Substitutions in a nanobody directed against a Flavobacterium DUF5666 protein

The target, a DUF5666 domain-containing protein, or possibly one domain of it: MKKVLVLLVFFAFAETFAQDTISTKVITNFIGKDKFVKGKVVGVRKSTETNLITLNIDVAFPNNIFSVVVSEKLLNRLKIDYNKLKDKNIVVKGVIVNGKESGGLPSIINPQKFAIVK

The starting nanobody: EVQLVESGGGLVQPGGSLRLSCAASGGRLFRNGVGWFRQAPGKEREFVAAIRYLFNETAYADSVKGRFTISADNSKNTAYLQMNSLKPEDTAVYYCAKRRGVDEYDWGQGTLVTVSS

Modelled complex:
Amino acid sequence: MKKVLVLLVFFAFAETFAQDTISTKVITNFIGKDKFVKGKVVGVRKSTETNLITLNIDVAFPNNIFSVVVSEKLLNRLKIDYNKLKDKNIVVKGVIVNGKESGGLPSIINPQKFAIVK
Amino acid sequence: EVQLVESGGGLVQPGGSLRLSCAASGGRLFRNGVGWFRQAPGKEREFVAAIRYLFNETAYADSVKGRFTISADNSKNTAYLQMNSLKPEDTAVYYCAKRRGVDEYDWGQGTLVTVSS
Repeated sequence: MKKVLVLLVFFAFAETFAQDTISTKVITNFIGKDKFVKGKVVGVRKSTETNLITLNIDVAFPNNIFSVVVSEKLLNRLKIDYNKLKDKNIVVKGVIVNGKESGGLPSIINPQKFAIVK
Repeated sequence: EVQLVESGGGLVQPGGSLRLSCAASGGRLFRNGVGWFRQAPGKEREFVAAIRYLFNETAYADSVKGRFTISADNSKNTAYLQMNSLKPEDTAVYYCAKRRGVDEYDWGQGTLVTVSS
């Protein structure tokens, strides 16, 4: 009984995380929401004005649809060389914004979670 | 909303050159990039070139690669399209555009380029 209950709670919890993960294809439906977003890094750029790294996900410049903006400091803490991120699949968690700092394009800025996935 | 003004269009013979300018006001031109599009009579508007200066990124349509060069002067809030080796099929109204969102653009009014003998 206890072992079966623990297993069901674990499966329900895992299914909840899967439901919270979205692709970039639906990104405009979730502006203002805190979501896990998965996708492939297809562009990596360091700002000439700041130390921020912009990752374009799934669609490259000039038609880009979603970006992840991270500090180089955050990536260094994670032992991630931003020069090696292109073509990696990632999952990030954060609030999807489209304000002035993102130029009106959907972005997660300083994600709460960042992981390279296979 | 960014206001965009194109200039530099005109009549030129095949093989000639023109330089188009896109001056912006009401906002910075280059955070999301700026692009050039063109529309020939009876055709849909098509992408020509884009630049995202703060990230050293450019993109070109295959039909203009090697002949056209996009550049920017951030101090003048202005983008340029240098058009060399012009062909009659380059005849079109050329539009400057800046993205405001995924499917939202600020457009200029256009400048006519005619390539003809």

The site on the target centered on a strand running from Arg45 to Ser47, the following loop at Thr48 and Glu49, neighboring strand residues Thr54 and Asn56, and loops spanning Phe61 to Ile65 and Gly103 to Pro106. The nanobody met this surface with its three complementarity-determining regions (CDRs) and framework residue Phe47. Numbering is sequential along each chain and follows no antibody scheme.

All structures and outcomes here were computed, and none came from an experiment. Each round made substitutions in the best design so far, called the parent.

Round 1. R52K and E57P altered the binder's CDR2. Arg52 had rested against target Phe61, while Glu57 had touched Phe61 and formed a salt bridge with target Arg45. According to the prediction, the pair made the binder far worse at holding the target. No reliable bound structure emerged. Proline cannot form a salt bridge and restricts the backbone, which may explain the loss, although the lysine could also have contributed.

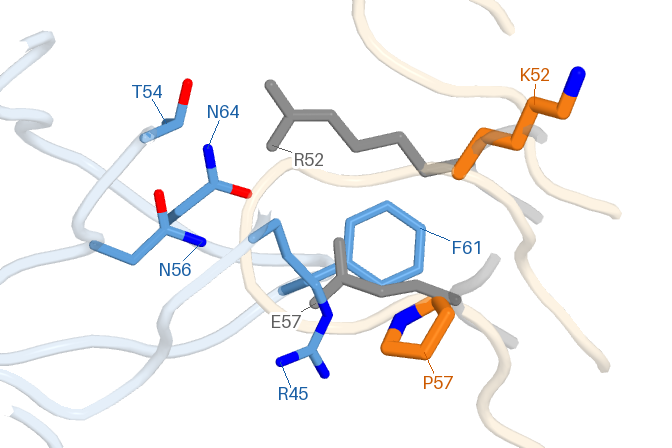
R52K and E57P overlaid on the parent's pose near target Arg45, Asn56 and Phe61, with old side chains gray, new ones orange and target residues blue. Throughout, dashed lines are the polar contacts of just the one model drawn; only those that persist from model to model count as bonds in the text.

Round 2. L54D in CDR2 was combined with R99K in CDR3. Binder Leu54 had hydrogen-bonded through its backbone to target Thr48 and lain against Glu49. Binder Arg99 had bonded to the backbone of target Pro62 and Asn64 and touched Asn63. The variant was predicted to associate much less readily than the parent, and its position on the target was uncertain. Aspartate might be repelled by Glu49, and lysine lacks arginine's broad array of hydrogen-bond donors. Either could have been responsible.

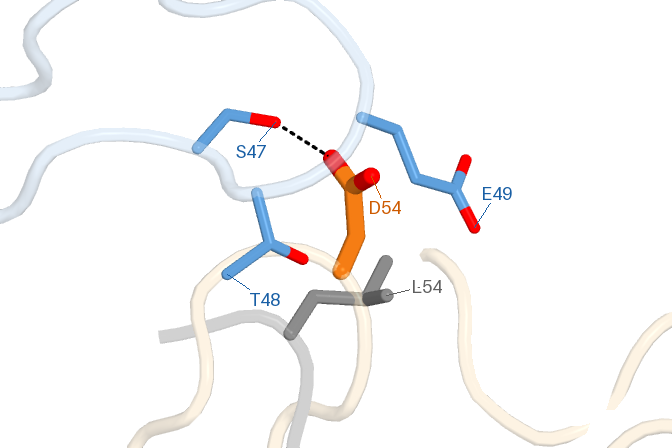
L54D beside target Ser47, Thr48 and Glu49.

Round 3. A59R lengthened a small CDR2 side chain that had sat against target Phe61 and Pro62. Carrying A59R, the binder was predicted to be stronger, and it became the parent. Arg59 kept those contacts, and binder Arg52 gained a hydrogen bond to target Asn56. That bond, or fuller packing by the long side chain, may have outweighed the placement of a positive charge near target Arg45.

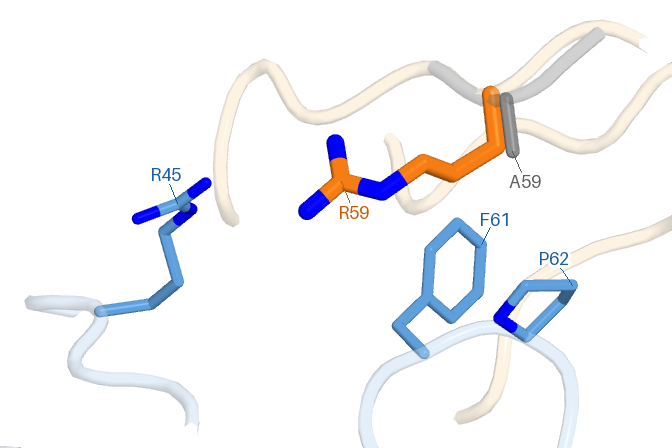
A59R with target Arg45, Phe61 and Pro62.

Round 4. R52N and L54F were made together in CDR2. Binder Arg52 had engaged target Asn56 and Phe61, and Leu54 had met target Thr48 and Glu49. The predicted effect on binding was detrimental. Phe54 preserved the leucine's contacts, whereas Asn52 still touched Phe61 but no longer bonded to Asn56. The missing bond suggested a cause, though this round alone could not separate the substitutions.

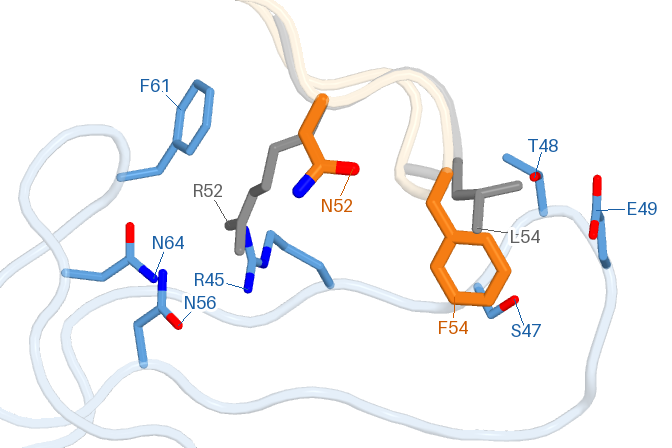
R52N and L54F among target Thr48, Glu49, Asn56 and Phe61.

Round 5. R52N alone shortened the binder side chain that had reached target Asn56 and Phe61. It was predicted to make the binder far looser than the parent. Again the Phe61 contact survived and the hydrogen bond disappeared, so arginine's reach or charge probably mattered. The loss was greater than in round 4, hinting that Phe54 had offset part of it.

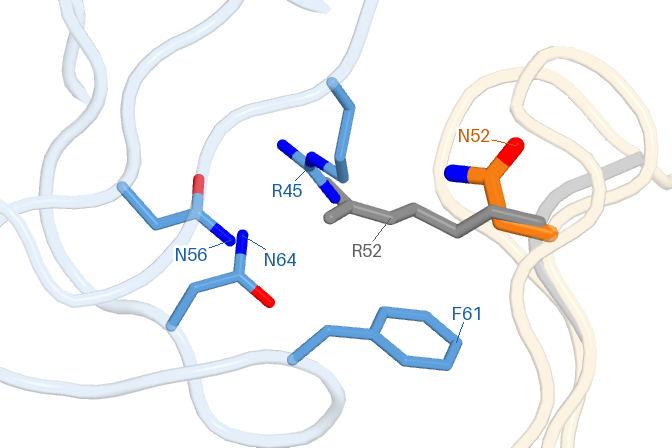
R52N near target Arg45, Asn56 and Phe61.

Round 6. R59Y put an aromatic ring in place of the binder arginine that had lain on target Phe61 and Pro62, close to Arg45. According to the prediction, it made the binder worse at holding the target. Tyr59 kept the packing and removed the like-charge pairing, but binder Arg52 lost its bond to target Asn56. Since that bond had also been absent with alanine, Arg59 may have helped by positioning its neighbor.

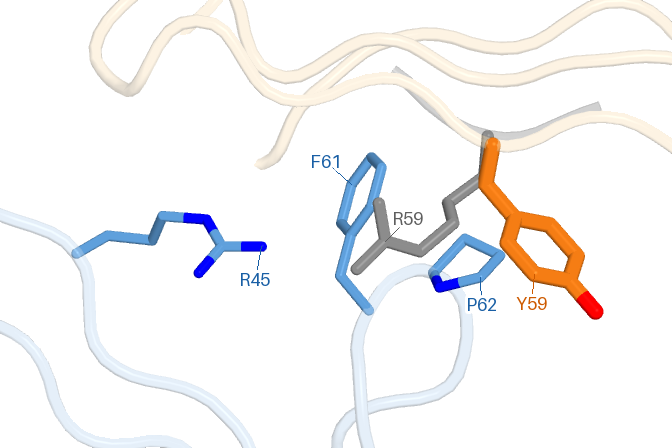
R59Y with target Arg45, Phe61 and Pro62.

Round 7. R52N was paired with F55P in CDR2. Binder Arg52 had contacted target Asn56 and Phe61, and Phe55 had spread across target Arg45, Lys46, Ser47 and Thr54. This variant was predicted to associate far less readily than the parent. It could not be placed with confidence. Proline would remove a broad aromatic surface and might distort the loop, but R52N had been very costly by itself, leaving proline's share unknown.

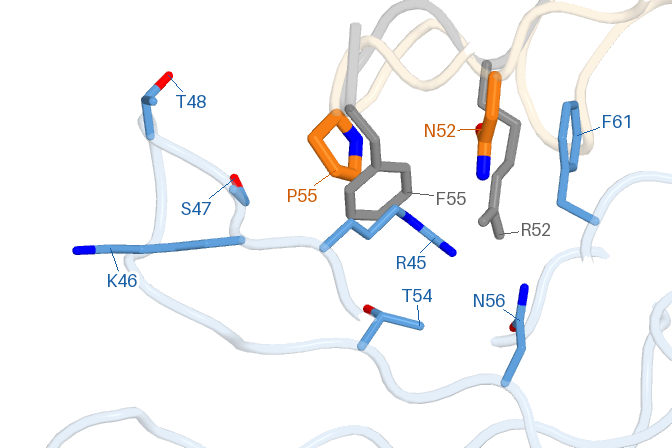
F55P and R52N near target Arg45, Lys46, Ser47, Thr54, Asn56 and Phe61.

Round 8. N56L changed CDR2 and R99S changed CDR3. The binder's own Asn56 had only grazed target Thr48. In this parent, Arg99 had bonded to the backbone of target Pro62 and Asn64, bonded further to Asn64, and touched Asn63 and Leu105. Carrying both substitutions, the binder was expected to be much weaker, and no dependable complex was obtained. Serine is probably too short to replace arginine's network, although an effect of the leucine could not be excluded.

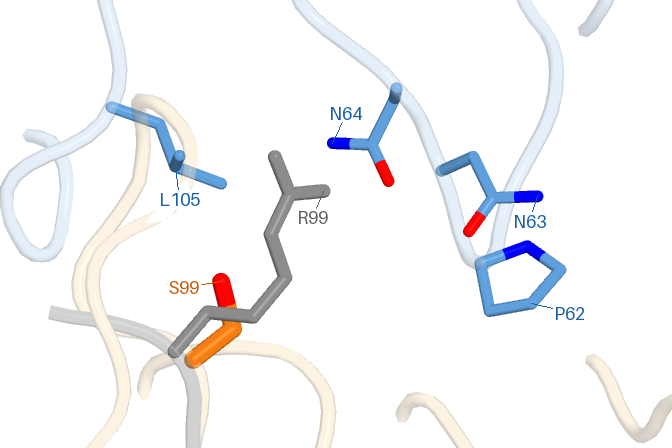
R99S overlaid on the parent's pose beside target Pro62, Asn63, Asn64 and Leu105.

Round 9. N32K replaced a CDR1 asparagine that had hydrogen-bonded to the backbone of target Ser102 and Gly103 and nestled against Gly103 and Leu105. The computed effect on binding was strongly detrimental. The variant had no well-defined docking position. A compact amide suits a close approach to exposed backbone, and the longer, charged lysine probably could not reproduce that geometry.

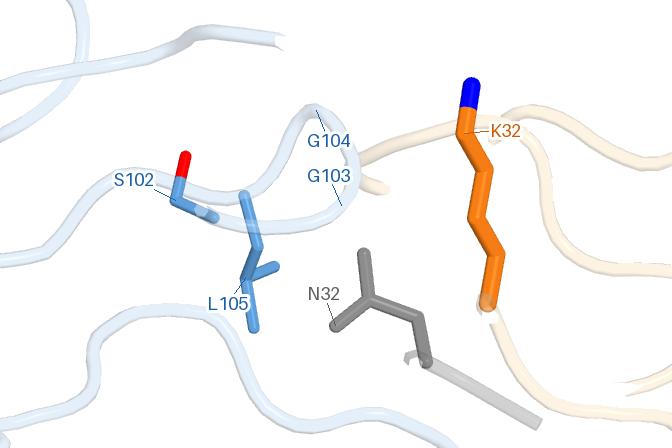
N32K beside the target loop from Ser102 to Leu105.

Round 10. E57I and R59K changed two CDR2 residues that had rested on target Phe61. Glu57 had also paired with target Arg45, while Arg59 had lain near that charge and touched Pro62. The substitutions were predicted to make the binder far looser than the parent, and the bound arrangement was unresolved. Isoleucine removed the negative charge while lysine retained a positive one, plausibly leaving repulsion from Arg45 uncompensated.

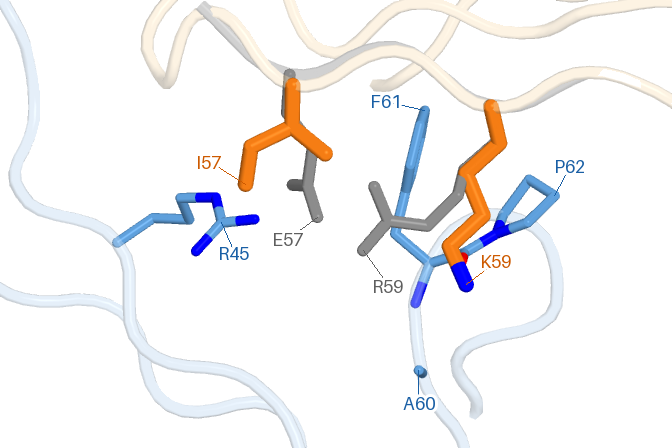
R59K and E57I overlaid on the parent's pose near target Arg45, Phe61 and Pro62.

Round 11. I51R introduced a charge at a CDR2 position that had only brushed target Phe61. According to the prediction, it made the binder worse at holding the target. Arg51 was equally peripheral, so the contacts did not explain the result. This isoleucine commonly faces inward in nanobodies, and arginine may have disturbed the loop's support.

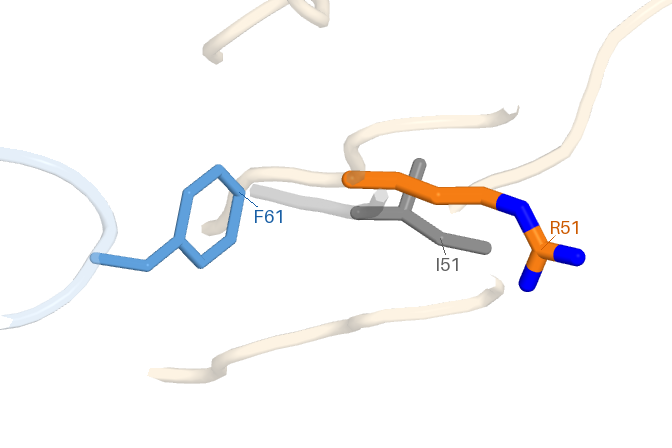
I51R near target Phe61.

Round 12. E57F exchanged the binder glutamate that had contacted target Arg45 and Phe61 for an aromatic residue. The variant was predicted to associate much less readily than the parent. No credible binding position was found. A ring can in principle stack against either target side chain, but apparently could not stand in for the salt bridge. This isolated substitution supported the reading of rounds 1 and 10.

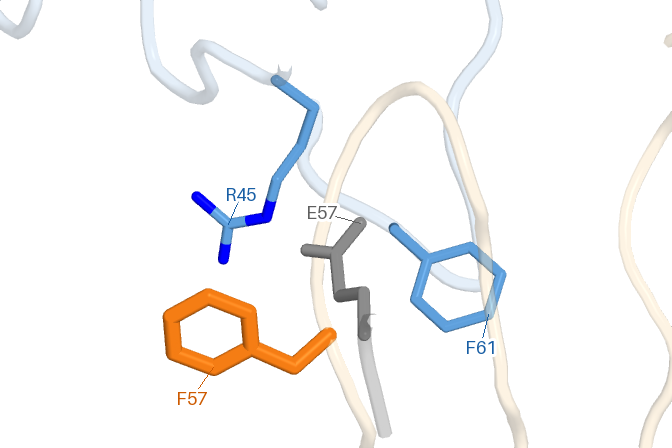
E57F overlaid on the parent's pose beside target Arg45 and Phe61.

Round 13. N32W placed tryptophan where the binder's asparagine had bonded to target Ser102 and Gly103 and touched Leu105. Carrying N32W, the binder was predicted to be far weaker than the parent, with no settled placement on the target. The indole ring was probably too bulky for this close fit and unable to mimic the amide's hydrogen bonding.

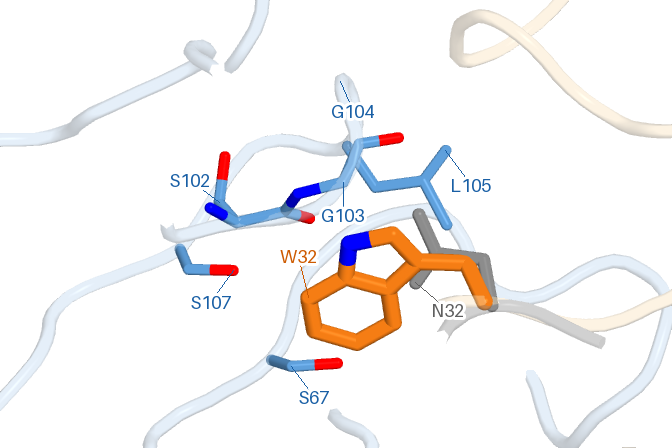
N32W near target Ser102, Gly103, Gly104 and Leu105.

Round 14. N32G and R52N trimmed CDR1 and CDR2. Binder Asn32 had engaged target Ser102, Gly103 and Leu105, and Arg52 had engaged target Asn56 and Phe61. The modelled effect on binding was strongly detrimental. Gly32 made only a glancing contact with Gly103, and Asn52 retained just the Phe61 contact. Both positions thus lost their hydrogen bonds, although R52N alone could have accounted for a large decline.

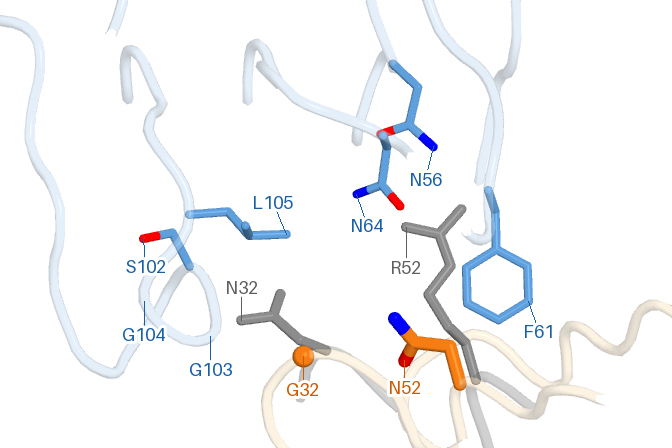
N32G and R52N with target Asn56, Phe61, Ser102, Gly103 and Leu105.

Round 15. L54I substituted an isomer for the binder leucine that had bonded to target Thr48 and leaned on Glu49. In the prediction, it made the binder neither appreciably tighter nor looser, and the parent was retained. Ile54 kept the Thr48 hydrogen bonds but lost the Glu49 contact. Those bonds used the binder's main chain, which probably explained the tolerance.

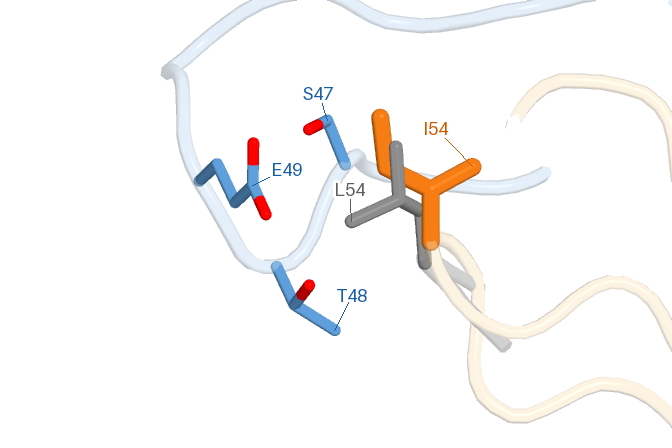
L54I beside target Ser47, Thr48 and Glu49.

Round 16. I51F and R99Y introduced aromatic rings into CDR2 and CDR3. Binder Ile51 had scarcely met target Phe61, whereas Arg99 had bonded to target Pro62 and Asn64 and touched Asn63 and Leu105. According to the prediction, the pair made the binder far worse at holding the target. The complex could not be modelled reliably. Tyrosine's hydroxyl was probably a poor replacement for the guanidinium group, though Phe51 might also have crowded the binder's interior.

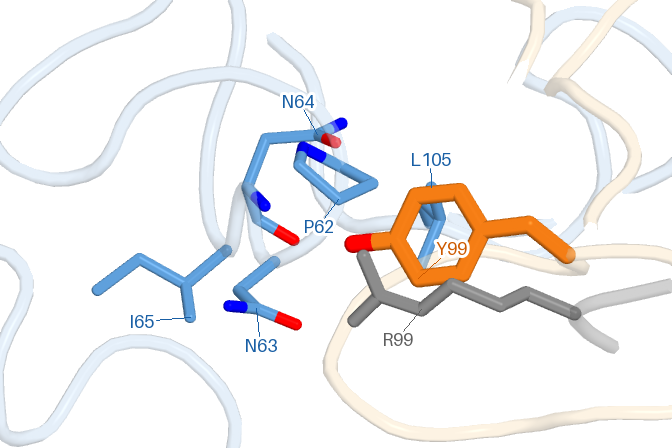
R99Y overlaid on the parent's pose near target Pro62, Asn63, Asn64 and Leu105.

Round 17. L54F alone enlarged the binder residue that had met target Thr48 and Glu49. The variant was predicted to associate more readily, and it became the parent. Phe54 had the same contacts as leucine, so the gain was not explained by a new partner. The ring may have covered Glu49 more fully or steadied the loop. The result agreed with the difference between rounds 4 and 5.

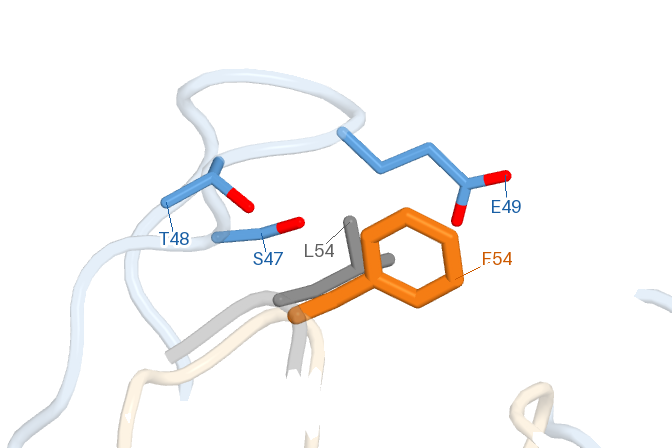
L54F beside target Ser47, Thr48 and Glu49.

Round 18. G33D in CDR1 and T58S in CDR2 changed residues that had each lain at the margin of target Phe61. Carrying both, the binder was predicted to be stronger, and it became the parent. Asp33 now packed against Phe61, Ser58 remained marginal, and binder Ala50 lost its contact with target Pro62. Filling the space beside Phe61 was a plausible benefit, but neither substitution was tested alone.

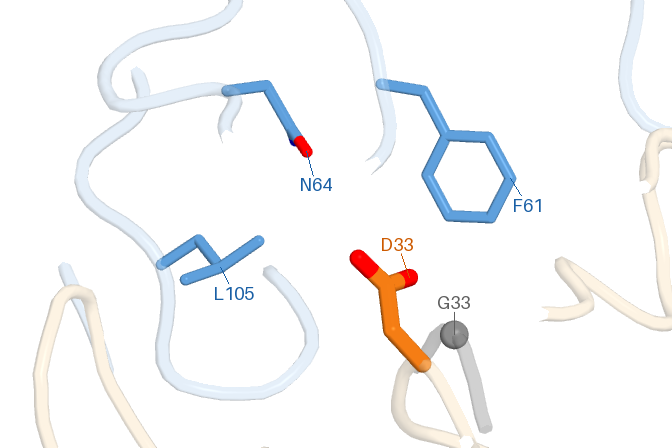
G33D with target Phe61, Asn64 and Leu105.

Round 19. Y53S removed a CDR2 ring that had made no consistent contact with the target. The predicted effect on binding was strongly detrimental. Ser53 made no steady contact either, but the interface rearranged. Binder Asn32 lost its hold on target Gly103, and Phe54 lost its main-chain pairing with Thr48. Instead, binder Asp33 bonded backbone to backbone with Gly103, and Arg52 touched and bonded to target Ser102. Tyr53 had probably held the binding loops in shape.

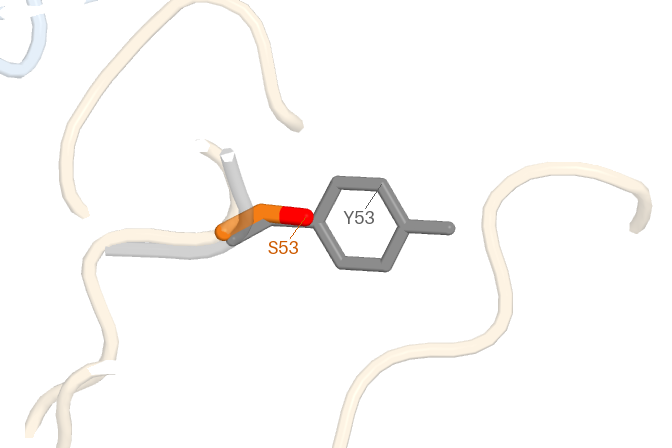
Y53S with the parent overlaid on the variant's pose, with no target residue close enough to be drawn.

The best design came from round 18 and carried G33D, L54F, T58S and A59R. It was predicted to bind far better than the starting nanobody, with a confidently modelled interface.

Its sequence: EVQLVESGGGLVQPGGSLRLSCAASGGRLFRNDVGWFRQAPGKEREFVAAIRYFFNESRYADSVKGRFTISADNSKNTAYLQMNSLKPEDTAVYYCAKRRGVDEYDWGQGTLVTVSS

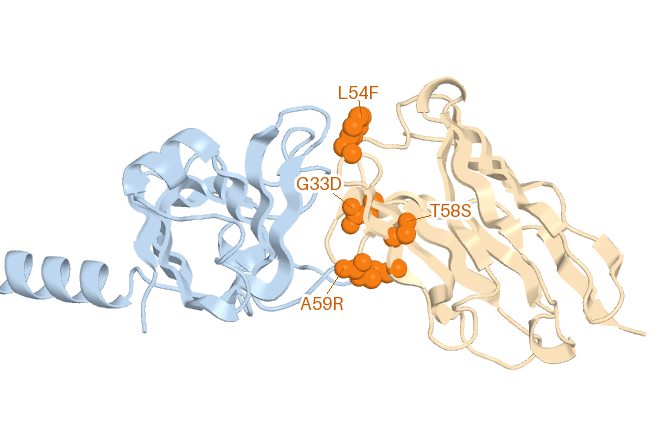
The whole final complex, with the target pale blue, the binder pale orange and side chains that differ from the start shown as orange spheres.

Taken together, the predictions favored a binder that covered target Phe61 and Pro62 while anchoring itself to the surrounding charge and exposed backbone. In the best design, binder Asp33, Phe47, Ala50, Arg52, Glu57 and Arg59 formed this cover. Around it, Phe55 lay across the target's Arg45 strand and Val102 met target Ile65 and Pro106.

The favored anchors were an acidic side chain at binder position 57 for target Arg45, a compact amide at 32 for the Gly103 backbone, and arginine at 99 for the Pro62 to Asn64 loop, although position 99 was never varied alone. Position 54 called for a backbone free to pair with target Thr48, and phenylalanine was preferred there to leucine. Arginine was favored at 52 and 59, even though the bond from Arg52 to target Asn56 was not seen in the final interface.

The predictions argued against removing the charge at binder position 57, putting long or bulky residues at 32, shortening Arg52, or placing arginine at 51. Designs with proline at 55 or 57 or aspartate at 54 also fared poorly, though always alongside another substitution. They also favored keeping Tyr53, which appeared to support the interface without steadily touching the target.